Mutating a nanobody against an archaeal ArnR1-like protein

The target was an ArnR1-like winged helix-turn-helix domain-containing protein from Archaea.

Target sequence: MELLKAIGFIKRGKNRKEIFMNLDKPMMPSELVMKIYKSNSNTYFNLVSRALSELKDKKLVEVVNPEERTGRIYRRTKEGEKVAKELK

Starting nanobody, numbered sequentially rather than by an antibody scheme: EVQLVESGGGLVQPGRSLTLSCAASGFTYDIILMGWYRQAPGKQRELVAAIVDDYPIYADSVKGRFTISRDNAKNSIYLQMNSLRPEDTALYYCARLARISSTTYRLYWGQGTQVTVSS

Modelled complex:
Amino acid sequence: MELLKAIGFIKRGKNRKEIFMNLDKPMMPSELVMKIYKSNSNTYFNLVSRALSELKDKKLVEVVNPEERTGRIYRRTKEGEKVAKELK
Amino acid sequence: EVQLVESGGGLVQPGRSLTLSCAASGFTYDIILMGWYRQAPGKQRELVAAIVDDYPIYADSVKGRFTISRDNAKNSIYLQMNSLRPEDTALYYCARLARISSTTYRLYWGQGTQVTVSS
Repeated sequence: MELLKAIGFIKRGKNRKEIFMNLDKPMMPSELVMKIYKSNSNTYFNLVSRALSELKDKKLVEVVNPEERTGRIYRRTKEGEKVAKELK
Repeated sequence: EVQLVESGGGLVQPGRSLTLSCAASGFTYDIILMGWYRQAPGKQRELVAAIVDDYPIYADSVKGRFTISRDNAKNSIYLQMNSLRPEDTALYYCARLARISSTTYRLYWGQGTQVTVSS
């Protein structure tokens, strides 16, 4: 994915940029929910999980332990780190 | 030969502490994750704590009570468990996720060490 297209994709999502930029180290979705929203509601968990799935589909984030059904850890890919640099 | 050997489990009273150790040997691959999982009877195995990219990661249920650390010279990781509760009772497994090729990963497990928290 081209850098400029990736930046545009992240900016178009209301929550996507905030979730992407706050994933500045490996985290579980629940940690990211607490970091951003200070609340562990199902609504925020679903919102974060959907954004992470979209970012994963674009190869901007990846799951570290994909074979585990629970306790999945997300991090930015190398491509994602390049995009994060341009956004900050 | 790849080996993960846990130690330090036991029976303790609520509120007490334990330190688990895991010594690794025979790994020649890139290690993506080093960590601790646990499984209580009748429950699914769950992540307790891990180190990824030099960052510690904790399950919500243990955050603030458990600390993961590593000693690279001894090729070991540790789990300091403070303020233990009966619900921490489980078989604790050391785990490593290795990248064995550009597209293939393998999760290695130790045999487990039992932690029992009971009056």

All structures and outcomes here were computed, and none was measured.

1. I57V, in the binder's CDR2, gave a predicted gain over the starting design and became the template. Valine lay against target P26, M28 and I73, just as isoleucine had. Nearby, binder V52 reached target I73 and binder Y58 formed a backbone hydrogen bond to target E31, while binder L97 lost its packing against target N65. The shorter side chain may have let the loop settle differently on this nonpolar patch, although its own contacts showed no advantage.

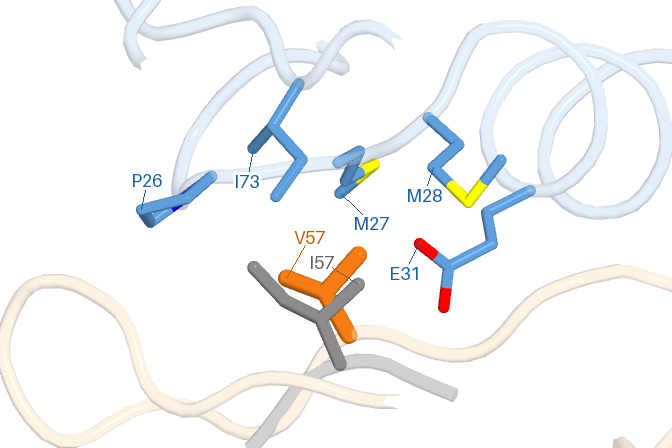
I57V beside target P26, M27, M28, E31 and I73, with the old side chain gray, the new one orange and target residues blue. The close-ups each come from a single predicted structure, whose polar contacts are dashed; the text follows the consensus of the predictions, so the two can differ.

2. Y29H, I100L, Y105R and L107T together outperformed the template in silico, and all four were carried forward. Binder Y105 had made no lasting contact, whereas R105 formed a salt bridge with target E62 and a hydrogen bond to the backbone of target V64. Binder Y37 also gained a hydrogen bond to target N65. Against that, binder R105 and R99 both sat near the positive charge of target R75. Binder positions 29 and 100 stayed off the interface, and 107 gave up a faint contact with target E68. The salt bridge is a tempting explanation, but no mutation was isolated.

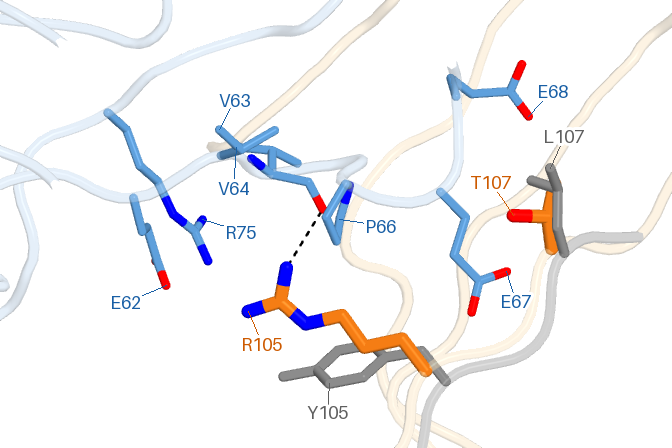
Y105R and L107T with target E62, V63, V64, P66, E67, E68 and R75.

3. Y58R, in CDR2, made no real difference to the prediction, so the template stayed. The tyrosine had only grazed target M28 and E31. Arginine made a backbone hydrogen bond to E31, an interaction that needs no particular side chain, and the salt bridge from binder K63 to that glutamate disappeared. Apparently the ring and that bridge could be spared or compensated for here.

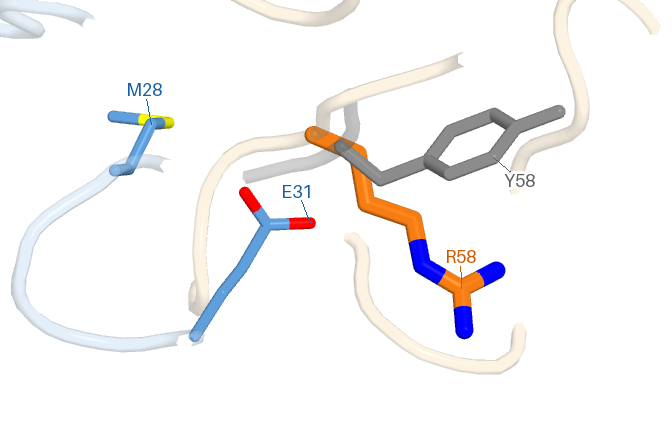
Y58R next to target M28 and E31.

4. V57F was far less likely to bind, by the model, and was dropped. Phenylalanine kept target P26 and I73 but traded M28 for M27 and E31. Binder V52 came away from target I73, and a new hydrogen bond from binder R105 to the backbone of target V63 did not rescue the mutant. The ring was probably too bulky for the spot valine had occupied, so being hydrophobic was not enough.

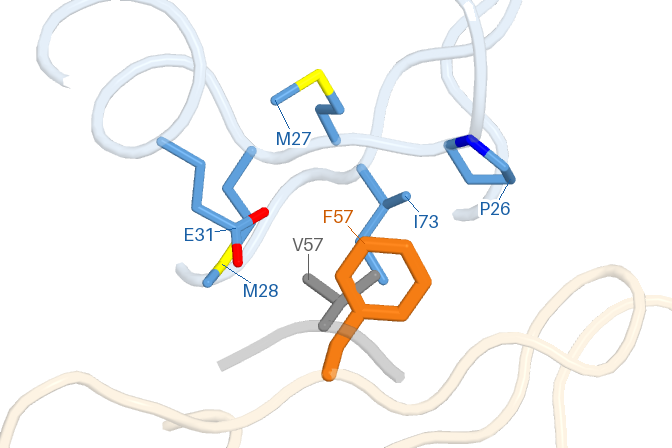
V57F among target P26, M27, M28, E31 and I73.

5. L33G, V52I, Y58P and L97D produced a predicted loss and were not kept. Binder I52 retained valine's partners, target P26, V64 and I73, but G33 lost leucine's light contacts. Where binder L97 had rested against target V64 and N65, aspartate only skimmed them and P66. Binder P58 no longer touched target E31, and binder K63 lost its salt bridge to it. Removing two leucines and placing a charge near nonpolar V64 could have been costly, though the four effects could not be separated.

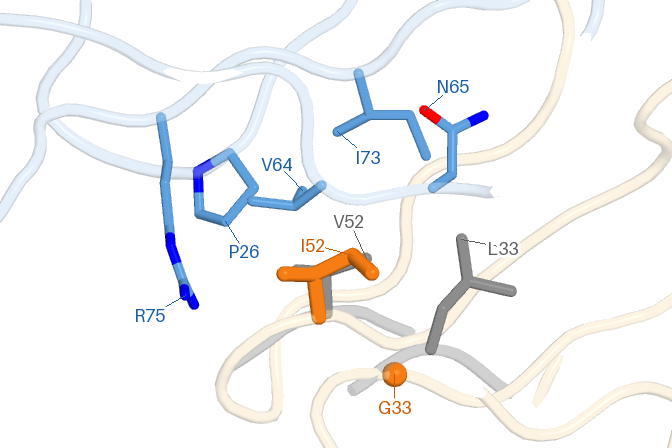
V52I and L33G with target P26, V64, N65, I73 and R75.

6. I32L with V57I came out about level in silico, leaving the template unchanged. Binder residue 32 still brushed target V64 and R75, I57 covered the same target P26, M28 and I73 as valine, and binder R105 added a hydrogen bond to the backbone of target V63. Undoing the first mutation carried no evident cost in this setting, which suggests that valine's edge over isoleucine depended on the surrounding sequence.

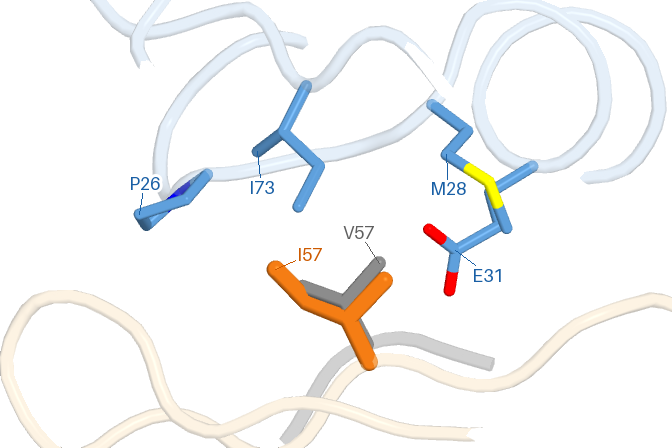
V57I against target P26, M28, E31 and I73.

7. V52T, D53R, R99S and R105N underperformed by a wide margin in silico and were discarded. The mutant could not be placed reliably on the target, so only the old contacts offered clues. Binder D53 had formed a salt bridge with target R75, and arginine there would set two positive charges together. Threonine at 52 would bring a hydroxyl against target P26, V64 and I73, and asparagine at 105 could not keep the salt bridge to target E62. Charge reversal was a plausible but unproven cause.

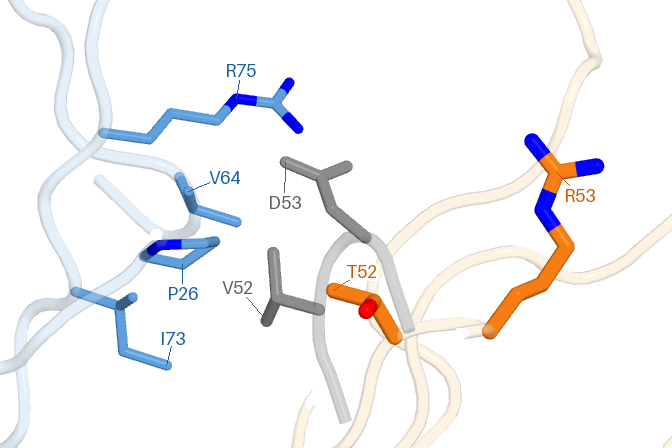
V52T and D53R, laid onto the template's pose, with target P26, V64, I73 and R75.

8. Y55I, in CDR2, was a predicted loss, and tyrosine was retained. Both side chains lay against target K25 and P26, so the contact partners alone did not explain the result. A flat aromatic ring can stack on proline and run alongside the carbon chain of lysine, and branched isoleucine may have covered that surface less well.

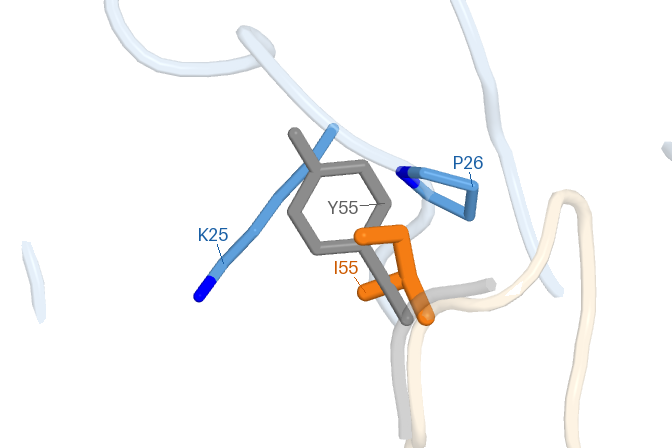
Y55I beside target K25 and P26.

9. I32L alone was about as likely to bind as the template, by the model, and was not adopted. Either isomer made only glancing contact with target V64 and R75, as expected for a CDR1 position at the rim of the interface. The hydrogen bond from binder Y37 to target N65 vanished without an apparent penalty.

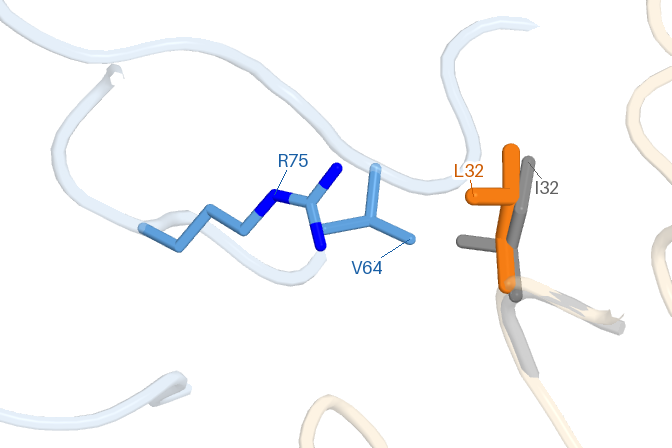
I32L near target V64 and R75.

10. Y55V, V57W, A59G and L97F brought a large predicted loss, so the template stood. No trustworthy arrangement of the complex emerged. In the template, binder Y55 had covered target K25 and P26, V57 had sat on target P26, M28 and I73, A59 had grazed M28, and L97 had leaned on target V64 and N65. Losing the ring at 55 and adding one at 57 echoed mutants 8 and 4, so both may have contributed.

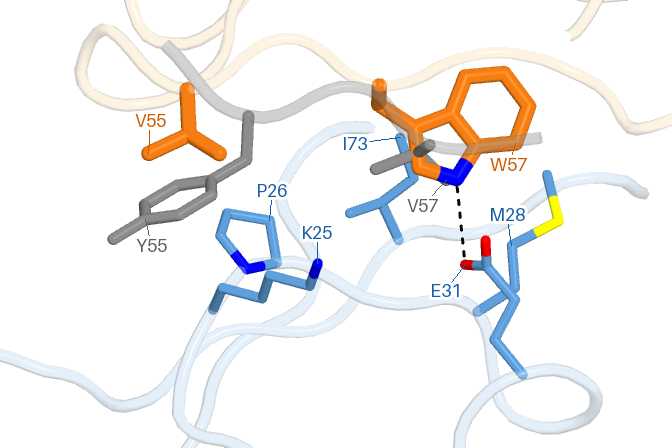
V57W and Y55V with target K25, P26, M28, E31 and I73.

11. L33F, V52L, D53S and Y58W made the nanobody much less likely to bind, by the model, and were set aside. Its position on the target was again too uncertain for new contacts to be read. Serine could not reproduce the salt bridge from binder D53 to target R75. Binder L33 and V52 had both faced target V64 and I73, so enlarging them together may have crowded that surface. Tryptophan at 58 added further bulk, with unknown effect.

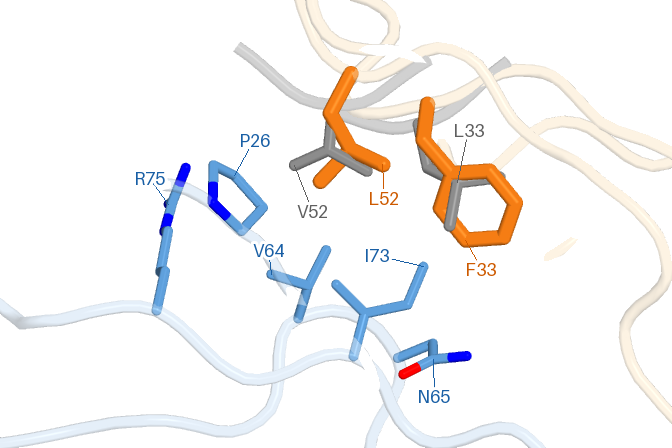
V52L and L33F with target P26, V64, N65, I73 and R75.

12. A59I was neutral in silico and was not carried forward. The larger side chain turned a marginal touch on target M28 into real packing, while binder Y37 lost its hydrogen bond to target N65. There seemed to be room at this end of CDR2, but filling it brought no net benefit.

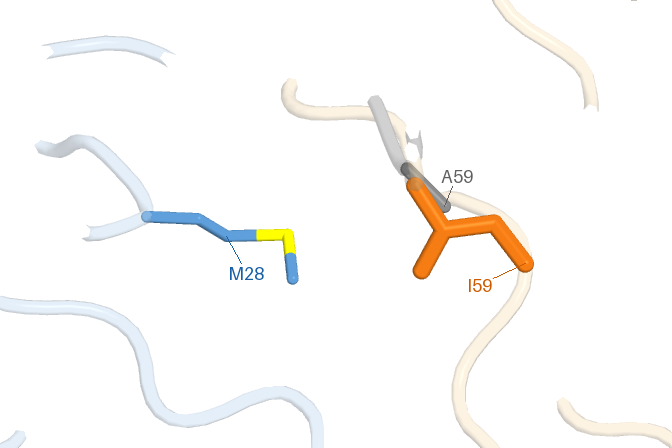
A59I next to target M28.

13. I32Y with D53S underperformed the template in silico and was rejected. Tyrosine at binder position 32 remained in only light contact with target V64 and R75. The clearer change was at 53, where aspartate had rested on target P26 and paired with the charge of R75, while serine kept just a hydrogen bond to R75. A neutral hydroxyl was probably a poor substitute for the carboxylate, although a cost from the tyrosine could not be excluded.

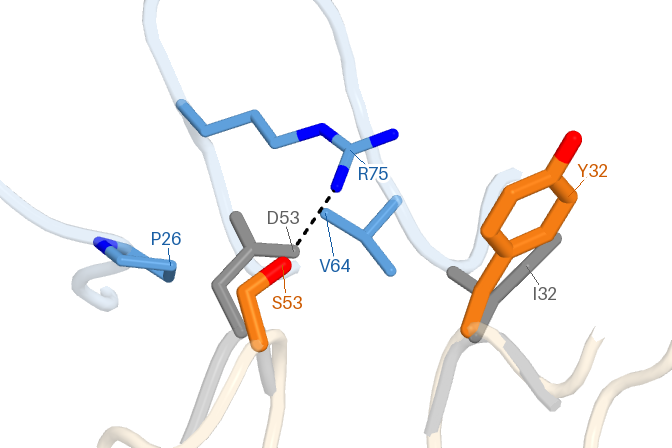
D53S and I32Y with target P26, V64 and R75.

14. L33Y and R105F led to a predicted loss, and neither was kept. Binder Y33 pressed onto target V64 and N65, which leucine had only brushed, and binder L97 lost its hold on V64. Phenylalanine at 105 made no stable contact, giving up the links to target E62 and the V64 backbone. Binder positions 99 and 105 no longer put positive charge near target R75, but that relief was not enough. The tyrosine may have displaced L97, though its effect was confounded with the loss of the arginine.

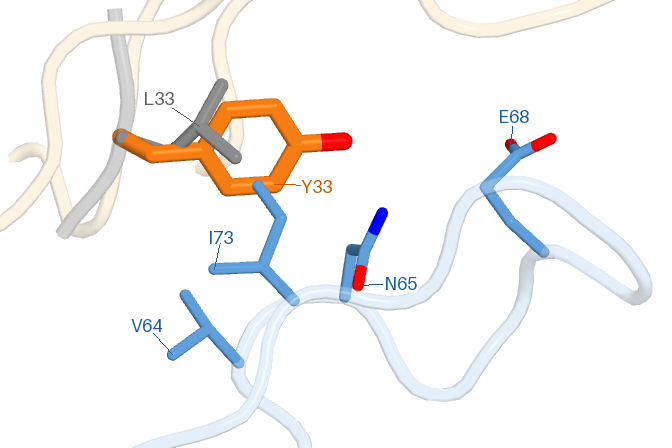
L33Y among target V64, N65, E68 and I73.

15. I32V with P56T left the prediction essentially unchanged, and the template remained. Binder V32 kept the slight contacts with target V64 and R75, and neither proline nor threonine at 56 engaged the target. Binder V52 slipped off target I73 at no visible cost, so the same lost contact was unlikely to explain mutant 4 by itself.

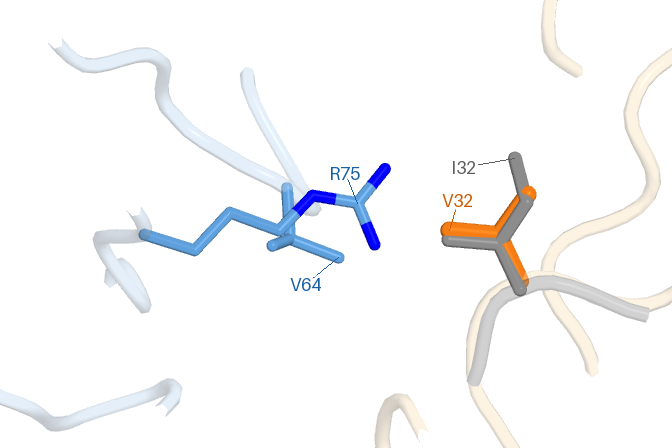
I32V near target V64 and R75.

16. H29F, D54G, V57I and R99P roughly tied with the template in silico and were not taken up. Binder positions 29 and 54 stayed clear of the target, and I57 kept valine's partners. CDR3 changed more: P99 settled on target V64 and removed a positive charge near target R75, while binder S101 and T107 hydrogen bonded to target E62 and E67, respectively. Binder R105 moved away from R75 and lost its bond to the V64 backbone. These changes either cancelled out or mattered little.

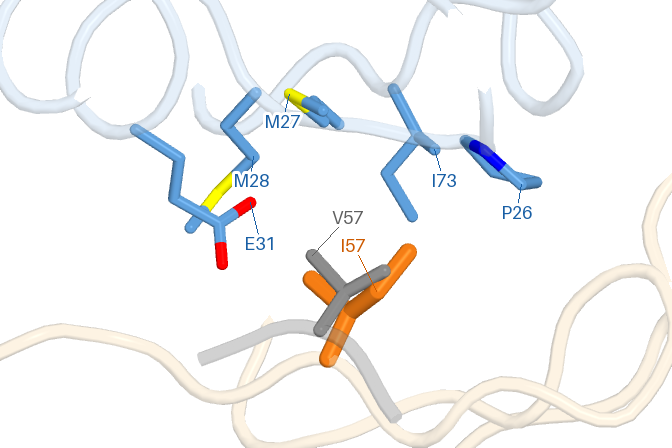
V57I with target P26, M27, M28, E31 and I73.

17. P56G with R105T was more likely to bind, by the model, and became the new template. The contacts did not account for this. Binder G56 only grazed target E31, and T105 gave up the arginine's bonds to target E62 and V64. Binder Y37, V52 and L97 also lost contacts with target N65, I73 and V64, respectively. Glycine may have relaxed the CDR2 backbone, or removing a positive charge near target R75 may have helped, but neither mutation was tested alone. The salt bridge to E62 was evidently dispensable in this combination.

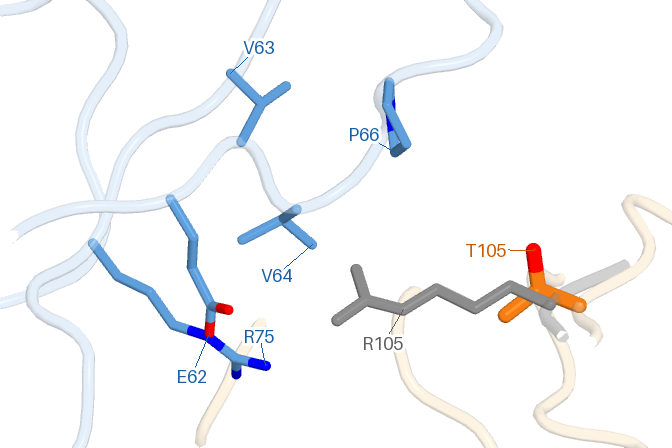
R105T with target E62, V63, V64, P66 and R75.

18. L33F with Y58H heavily underperformed the new template in silico and was dropped. Binder F33 packed against target V64, N65 and I73, where leucine had made only light contact, and binder V52 regained I73. H58 preserved the backbone hydrogen bond to target E31, but binder K63 lost its salt bridge there. Since that bridge had gone harmlessly in mutant 3, suspicion fell more on the ring at 33, which may have wedged into the interface despite adding contacts. Histidine could also have played a part.

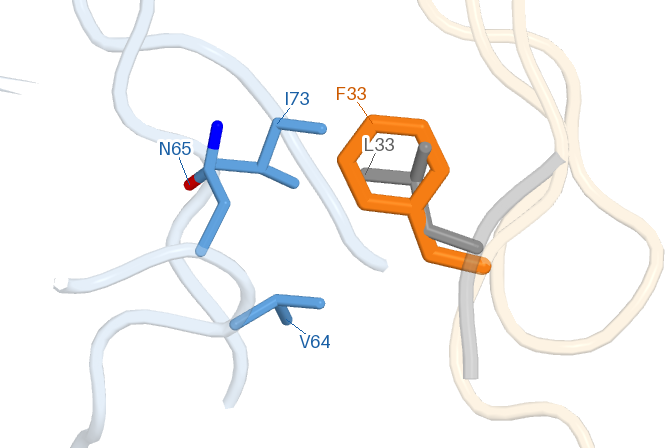
L33F against target V64, N65 and I73.

19. Y55R ended in a predicted loss, and the template was retained. Arginine still lay along target K25 but no longer covered target P26, and it brought a positive charge toward a lysine. Together with Y55I, this suggested that the site preferred tyrosine's broad ring to either a branched or a long, flexible side chain.

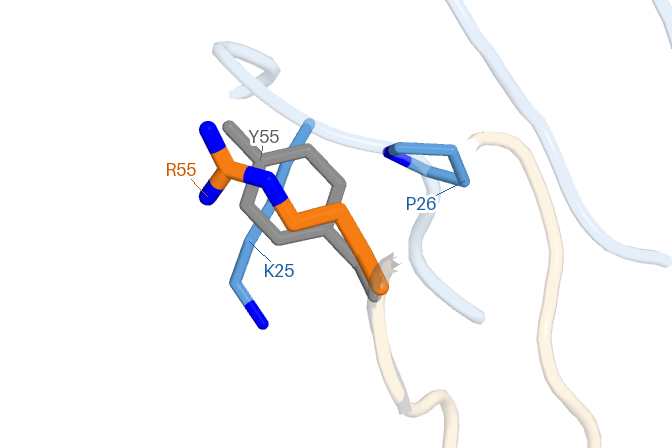
Y55R beside target K25 and P26.

The best design was mutant 17, which differed from the start by Y29H, P56G, I57V, I100L, Y105T and L107T. It was far more likely to bind than the starting nanobody, by the model, although confidence in its predicted interface was only moderate.

Final sequence: EVQLVESGGGLVQPGRSLTLSCAASGFTHDIILMGWYRQAPGKQRELVAAIVDDYGVYADSVKGRFTISRDNAKNSIYLQMNSLRPEDTALYYCARLARLSSTTTRTYWGQGTQVTVSS

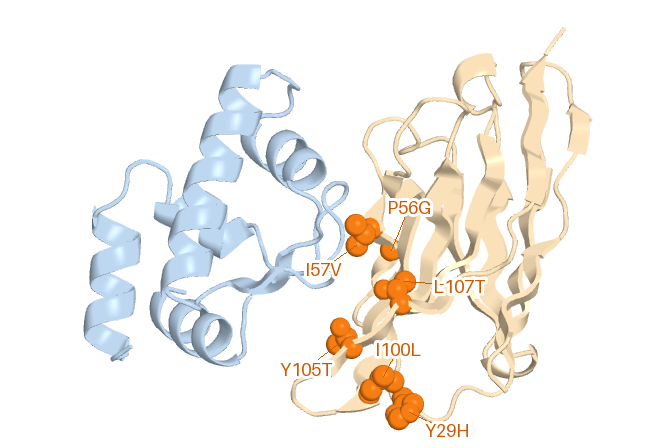
The whole final complex, with the target pale blue, the binder pale orange and side chains that differ from the start as orange spheres.

The predictions favored a binder whose CDR2 fitted closely over the nonpolar patch of target P26, M28, V64 and I73. That meant a compact aliphatic residue at binder position 57, with valine preferred at first and isoleucine tolerated later, tyrosine at 55 over target K25 and P26, and aspartate at 53 opposite target R75. Valine at 52 completed the patch, though it was only ever replaced alongside other mutations. The framework, which was never mutated, supplied the rest: binder L47 on target M28, G71 and I73, binder Y37 and R45 at target E68, binder D60 at target N40, and binder K63 at target E31.

The predictions disfavored aromatic bulk at binder position 57 and replacement of Y55. Every mutant with an aromatic at 33 or without the acid at 53 also fared worse, though always with other mutations present. Positions 32, 58 and 59 tolerated some variation without gain, and glycine at 56 with threonine at 105 was favored as a pair. Extra contacts alone were a poor guide to predicted binding, and preserving the CDR2 fit appeared to matter more.